Scientist: The target is a Bacillus phage head-tail adaptor: MAIERHRKTYNDGFVSVIEKKTIRNATKKVIGYENVEIIKLRFAELSCREMDMQLVNSVGKQLDRKIETLYAPIFKRKDVDNLTLKLRGVSYSIIKADRFQNSMYFYLQKVGGLDDTERTD

The starting design is a 94-residue minibinder: GSVRFRLNLRQLERLAELVRENAPRFADPEAAQNEANQLALLAENFRAELEADPALAGEEGAVVEIEIPMSEEEYGVPGKSPEDIFRRLYEAAQ

How does it sit on the target?

Colleague: Its second helix lies across the target's Phe14, Arg42 and Leu70, while its second strand and the preceding loop follow the target's N-terminal loop. All structures and effects on binding here are computed predictions, not measurements.

Scientist: What happens with N34G and Q38N, both in the binder's second helix?

Colleague: The calculation favors the pair, and both edits carry forward. Gly34 gives up most of Asn34's contact with target Phe14. Asn38 still rests against target Arg42, without Gln38's hydrogen bond to its backbone. However, binder Ala31 now meets Phe14, and binder Asn37 hydrogen-bonds to the backbone of target Lys40. Smaller side chains may let the helix settle closer, though neither edit can be credited alone.

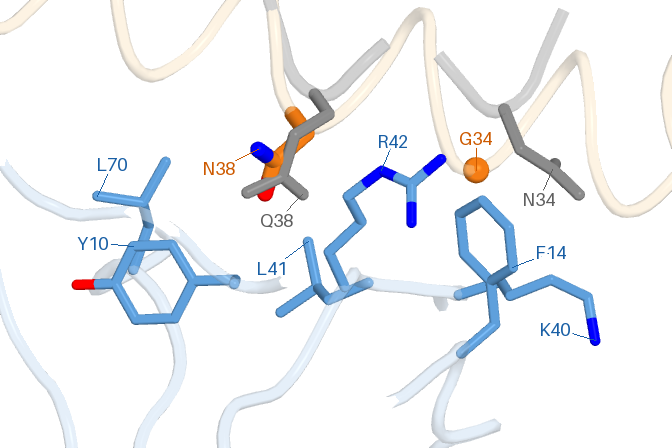
Q38N and N34G are shown near target Phe14, Lys40 and Arg42, with old side chains gray, new ones orange and target residues blue. In every panel, a dashed line is a polar contact in that particular model; a bond that most other predictions lack is treated as absent in the text.

Scientist: What about E67Q in the second strand, with E74K in a loop?

Colleague: That variant is strongly disfavored. Binder residue 67 still touches target Thr9, and residue 74 still touches target Phe14, so the contacts don't explain it. Losing negative charge may be costly against a surface rich in arginine and lysine.

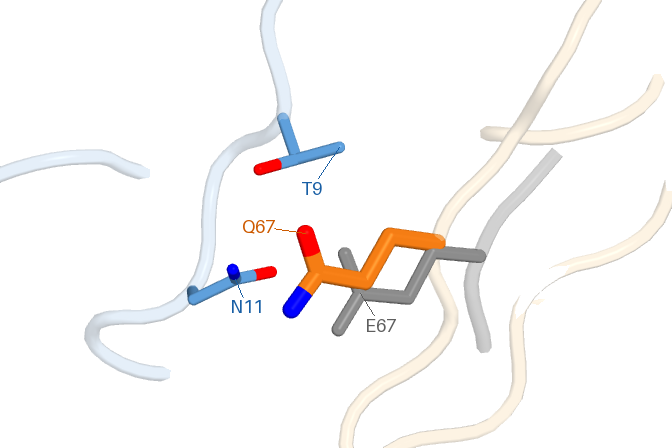
E67Q is shown with target Thr9 and Asn11.

Scientist: And L41F in the second helix, with E74P?

Colleague: The calculation disfavors it heavily. Binder Leu41 had nestled against target Leu70 and Ala72, and binder Glu74 against target Phe14, but now the binder cannot be placed reliably. The larger ring might not fit, or proline might distort the loop.

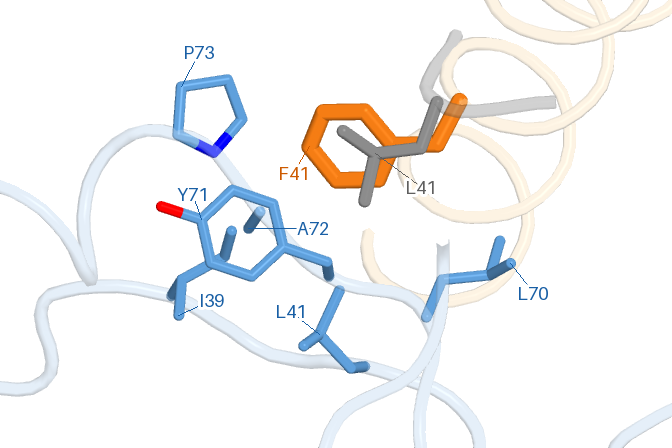
L41F is shown among target Leu70, Tyr71 and Ala72.

Scientist: How does E30D, earlier in that helix, compare?

Colleague: It comes out about level, so Glu30 stays. Binder Glu30 sits near the like-charged target Glu37, whereas the shorter Asp30 only grazes target Lys40. That apparent repulsion seems to matter little.

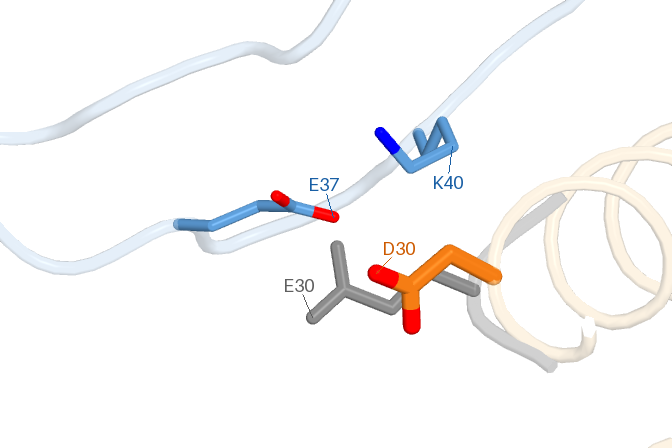
E30D is shown with target Glu37 and Lys40.

Scientist: Suppose A31V in the helix comes with E67K in the strand.

Colleague: That is disfavored by a wide margin. The edited residues still touch target Phe14 and Thr9, respectively, but binder Asn37 loses its backbone bond and binder Glu74 leaves Phe14. Branched valine could displace the helix, or the charge reversal could be responsible. Both variants that replace Glu67 fare badly, though neither isolates it.

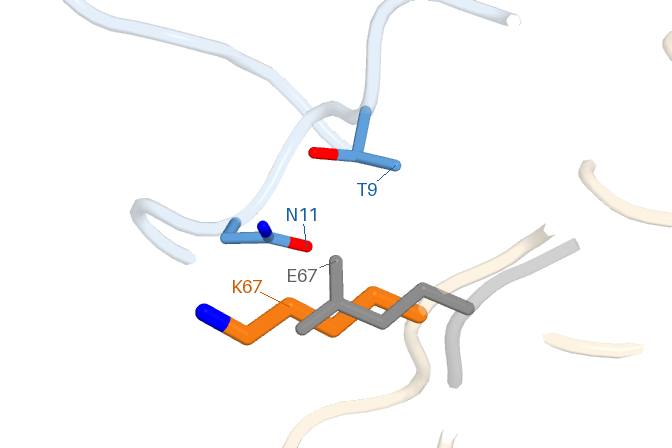
E67K is shown beside target Thr9 and Asn11.

Scientist: What do V64M in the second strand and Y75F in the following loop do?

Colleague: The calculation has no real preference, and neither is kept. Met64 reaches target Arg7, where Val64 had no consistent partner. Phe75 lacks the hydroxyl for Tyr75's hydrogen bond to target Arg42, while the backbone of binder Pro69 gains a bond to that arginine. The gains and the loss may offset each other.

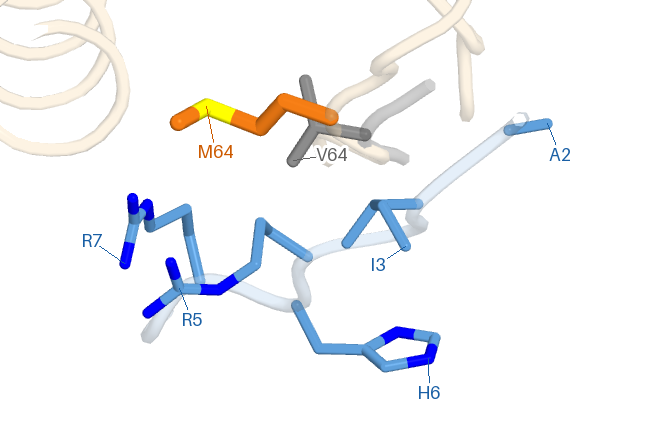
V64M is shown near target Arg5, His6 and Arg7.

Scientist: How about N38I with N45E, both in the second helix?

Colleague: Together they are sharply disfavored. Binder Asn38 had lain against target Arg42, and binder Asn45 against target Asn102, but the variant has no dependable predicted arrangement. A branched hydrophobic residue at 38 or a new charge at 45 could be unsuitable, and their effects can't be separated.

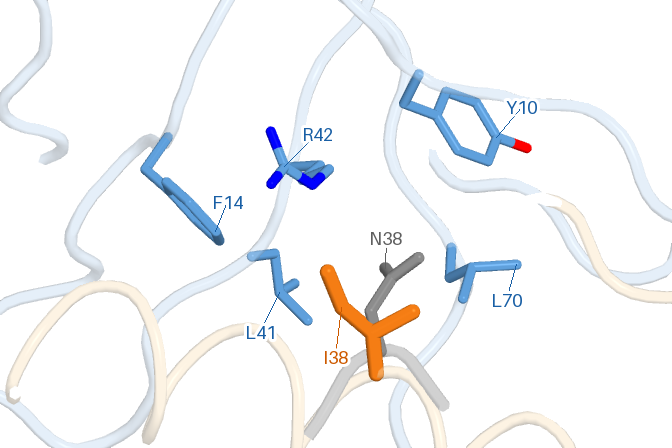
N38I is shown with target Phe14, Arg42 and Leu70.

Scientist: And L41N by itself?

Colleague: The calculation strongly disfavors it. Leucine's contacts with target Leu70 and Ala72 give way to an uncertain placement of the whole binder. This single edit suggests that the patch needs a hydrophobic partner, since burying an amide without satisfying its hydrogen bonds is costly. The earlier phenylalanine variant hints that shape matters too.

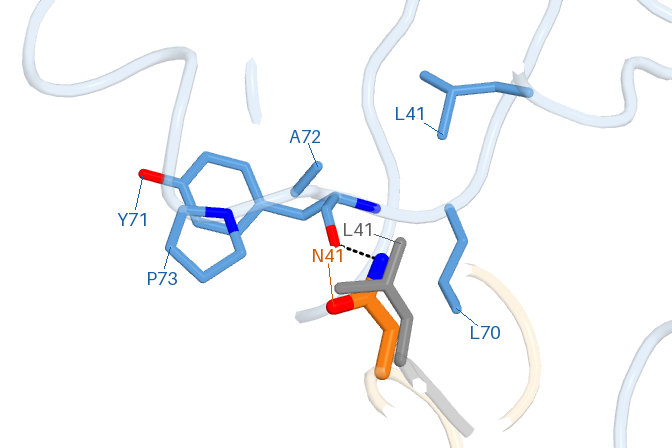
L41N is shown among target Leu70, Ala72 and Pro73.

Scientist: What comes of G34I in the helix with E74Q in the loop?

Colleague: It is heavily disfavored against the best design so far. Ile34 presses on target Phe14 and Lys40, which glycine only brushed, and Gln74 trades Phe14 for a hydrogen bond to target Arg42. Yet binder Asn37 loses its bond to the Lys40 backbone. Bulk at 34 may prop the helix away, although the lost charge at 74 could contribute.

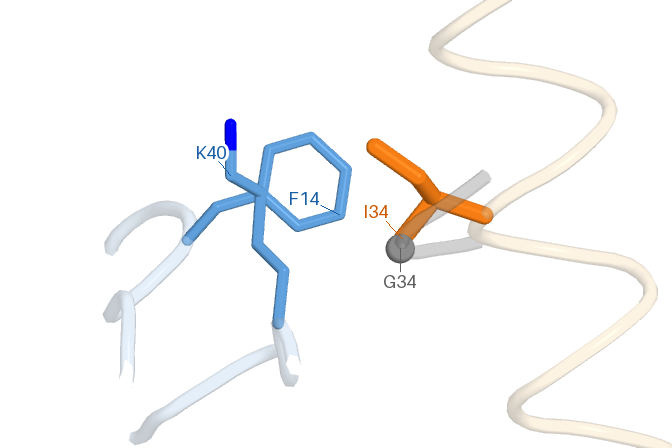
G34I is shown with target Phe14 and Lys40.

Scientist: What if binder Asn37 itself changes, as in N37H?

Colleague: The calculation disfavors that by a large margin. His37 leans on target Ile39 instead of bonding to the backbone of target Lys40, and binder Glu74 loses contact with target Phe14. Asparagine's small amide probably has a geometry for that bond which the ring cannot match.

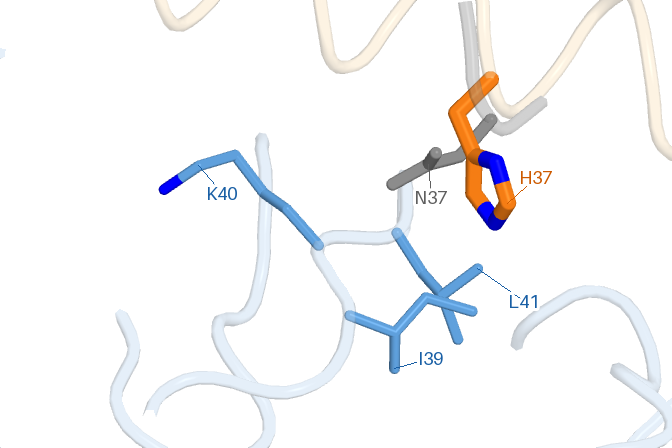
N37H is shown beside target Ile39, Lys40 and Leu41.

Scientist: And N45L, farther along the helix?

Colleague: It too is strongly disfavored. Leu45 touches target Asn102 just as asparagine did, but binder Asn37 loses its backbone bond and binder Glu74 parts from target Phe14. Leucine beside this polar partner may shift how the whole helix sits.

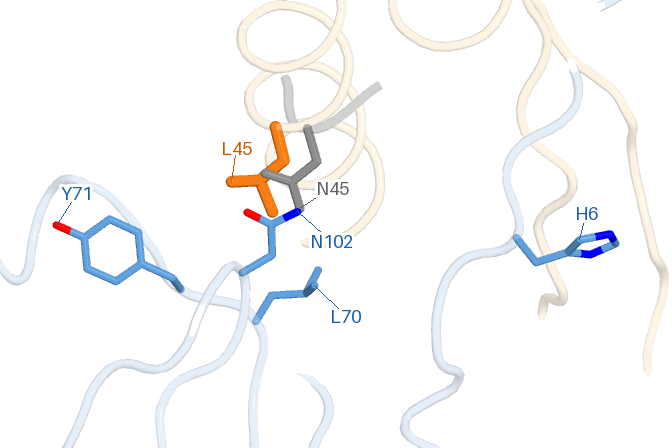
N45L is shown near target Tyr71 and Asn102.

Scientist: What about V63E and E65T, where a loop enters the second strand?

Colleague: This variant is favored by the calculation and becomes the best design so far. Binder residue 63 makes only glancing contacts either way. Glu65 had only skimmed target His6, whereas Thr65 rests against it and forms backbone-to-backbone hydrogen bonds with target Arg5 and Arg7. Binder Ile66 also meets Arg7. Threonine suits strands, and the pairing plausibly explains the gain, but either edit could promote it.

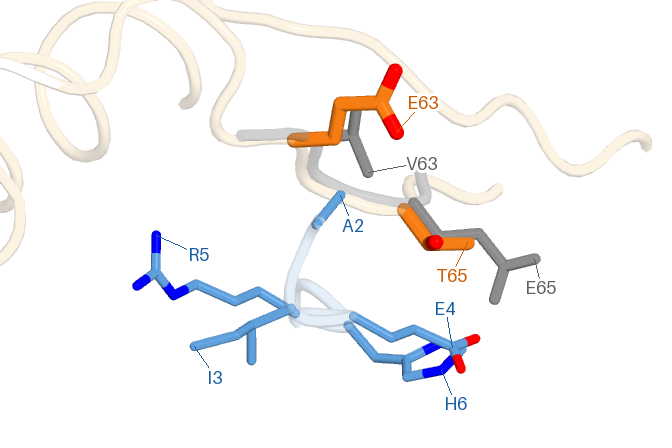
E65T and V63E are shown along target Glu4, Arg5 and His6.

Scientist: How does P69N, later in that strand, fare?

Colleague: It is sharply disfavored, so proline stays. Pro69 contacts target Asn11 and Arg42, while Asn69 keeps only Asn11. Target Arg7 also loses its salt bridge with binder Glu49 and its contact with binder Val64. Proline's rigid ring may both supply surface and hold the strand in position.

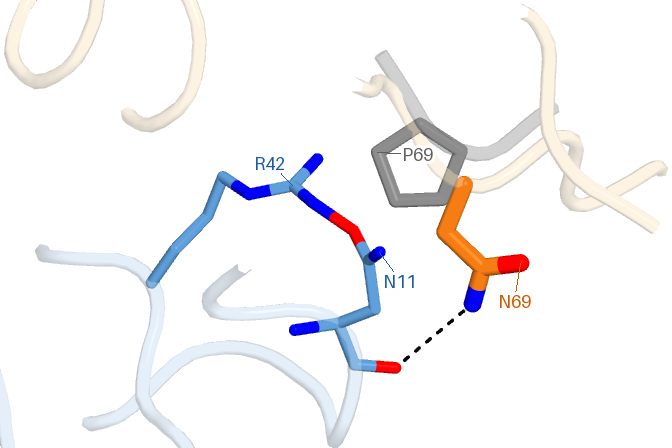
P69N is shown with target Asn11 and Arg42.

Scientist: And R6V in the first strand, with L56G in the third helix?

Colleague: The result is essentially unchanged, and neither carries forward. Binder Arg6 only grazed target Ala2 and Glu4, and Val6 still grazes Glu4. Gly56 loses leucine's faint contact with target Arg5. Both positions appear peripheral.

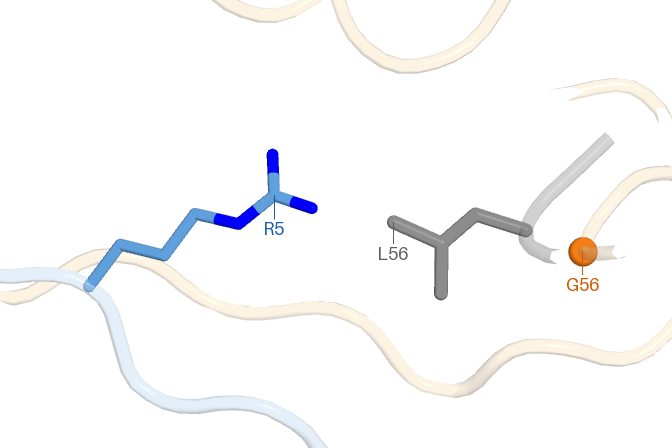
L56G is shown near target Arg5.

Scientist: What does L42Y do in the second helix?

Colleague: The calculation favors it, and it joins the best design so far. Tyr42 keeps leucine's contacts with target Arg7 and Leu70 and adds a hydrogen bond to the backbone of target Lys8. Its ring seems to preserve the packing while its hydroxyl reaches a polar partner. Binder Glu49 and Thr65 also gain hydrogen bonds, to target Asn102 and Glu4 respectively.

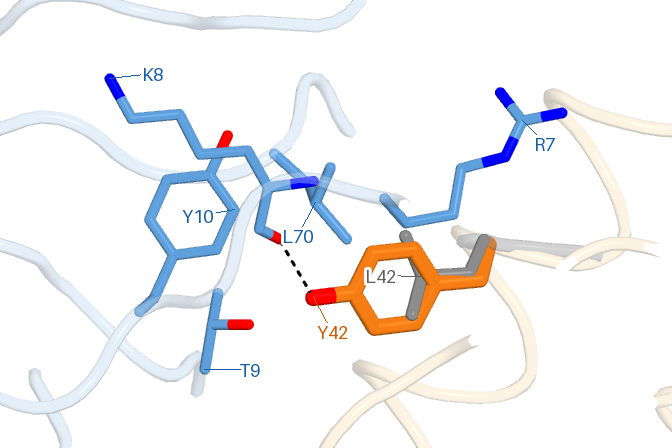
L42Y is shown among target Arg7, Lys8 and Leu70.

Scientist: How about E63Q in the loop?

Colleague: It is neither favored nor disfavored, so Glu63 remains. Gln63 forms a backbone-to-backbone bond with target Arg5, which glutamate only brushed, while binder Pro69 loses contact with target Thr9. Negative charge at 63 seems unnecessary.

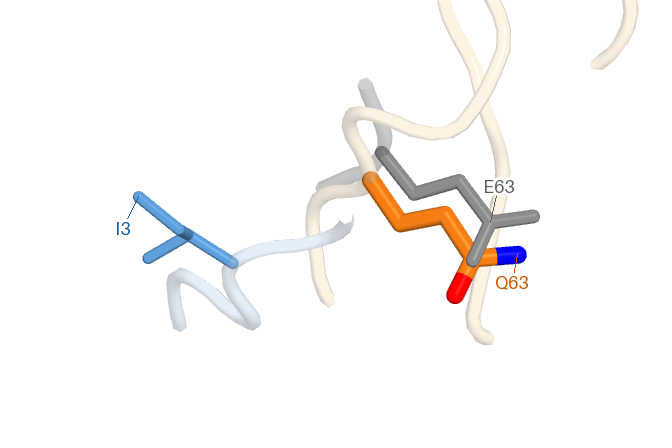
E63Q is shown with target Ile3.

Scientist: And L56A in the third helix, with T65E in the strand?

Colleague: The calculation rates it about the same, and neither edit is kept. Ala56, like leucine, hardly reaches target Arg5. Glu65 replaces threonine's hydrogen bond to target Glu4 with a close approach of like charges, but it bonds to target His6 and keeps the backbone pairing with target Arg5 and Arg7. That pairing evidently doesn't require threonine.

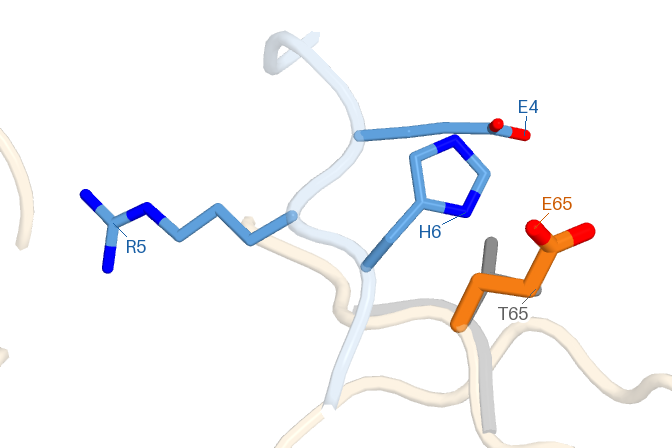
T65E is shown beside target Glu4, Arg5 and His6.

Scientist: Which design comes out best overall?

Colleague: The one carrying N34G, Q38N, L42Y, V63E and E65T. The calculation strongly favors it over the start, and its interface is predicted with confidence. Its sequence is: GSVRFRLNLRQLERLAELVRENAPRFADPEAAQGEANNLALYAENFRAELEADPALAGEEGAEVTIEIPMSEEEYGVPGKSPEDIFRRLYEAAQ

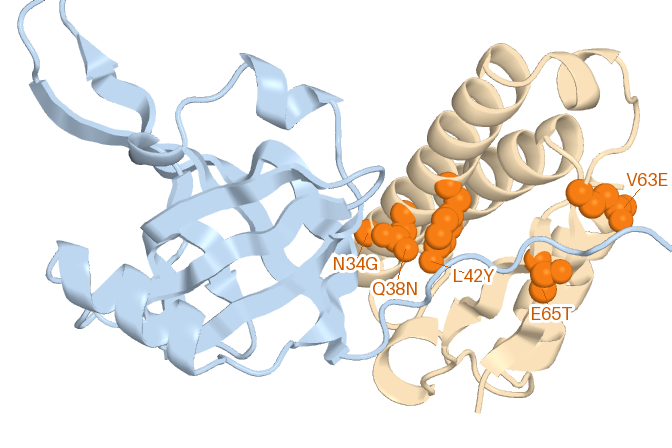
The final complex is shown with the target pale blue, the binder pale orange and side chains that differ from the start as orange spheres.

Scientist: So what does this target want from a binder?

Colleague: The predictions favor a closely seated helix and a strand paired with the target's N-terminal loop, both making hydrogen bonds to the target's backbone.

Single edits give the clearest preferences. In the binder's helix, these are Asn37 for the backbone of target Lys40, hydrophobic Leu41 for the patch around target Leu70, Tyr42 for packing plus a bond to the backbone of target Lys8, and polar Asn45 beside target Asn102. In the strand, rigid Pro69 is preferred against target Asn11 and Arg42.

Paired edits suggest, less firmly, keeping binder residues 31, 34 and 38 small, retaining glutamates at 67 and 74, and preserving the backbone pairing at 65. Binder positions 6, 30, 56 and 63 tolerate the replacements tried. The predictions argue against a polar residue at 41, added positive charge at 67 or 74, and extra helix bulk that comes at the expense of Asn37's backbone bond.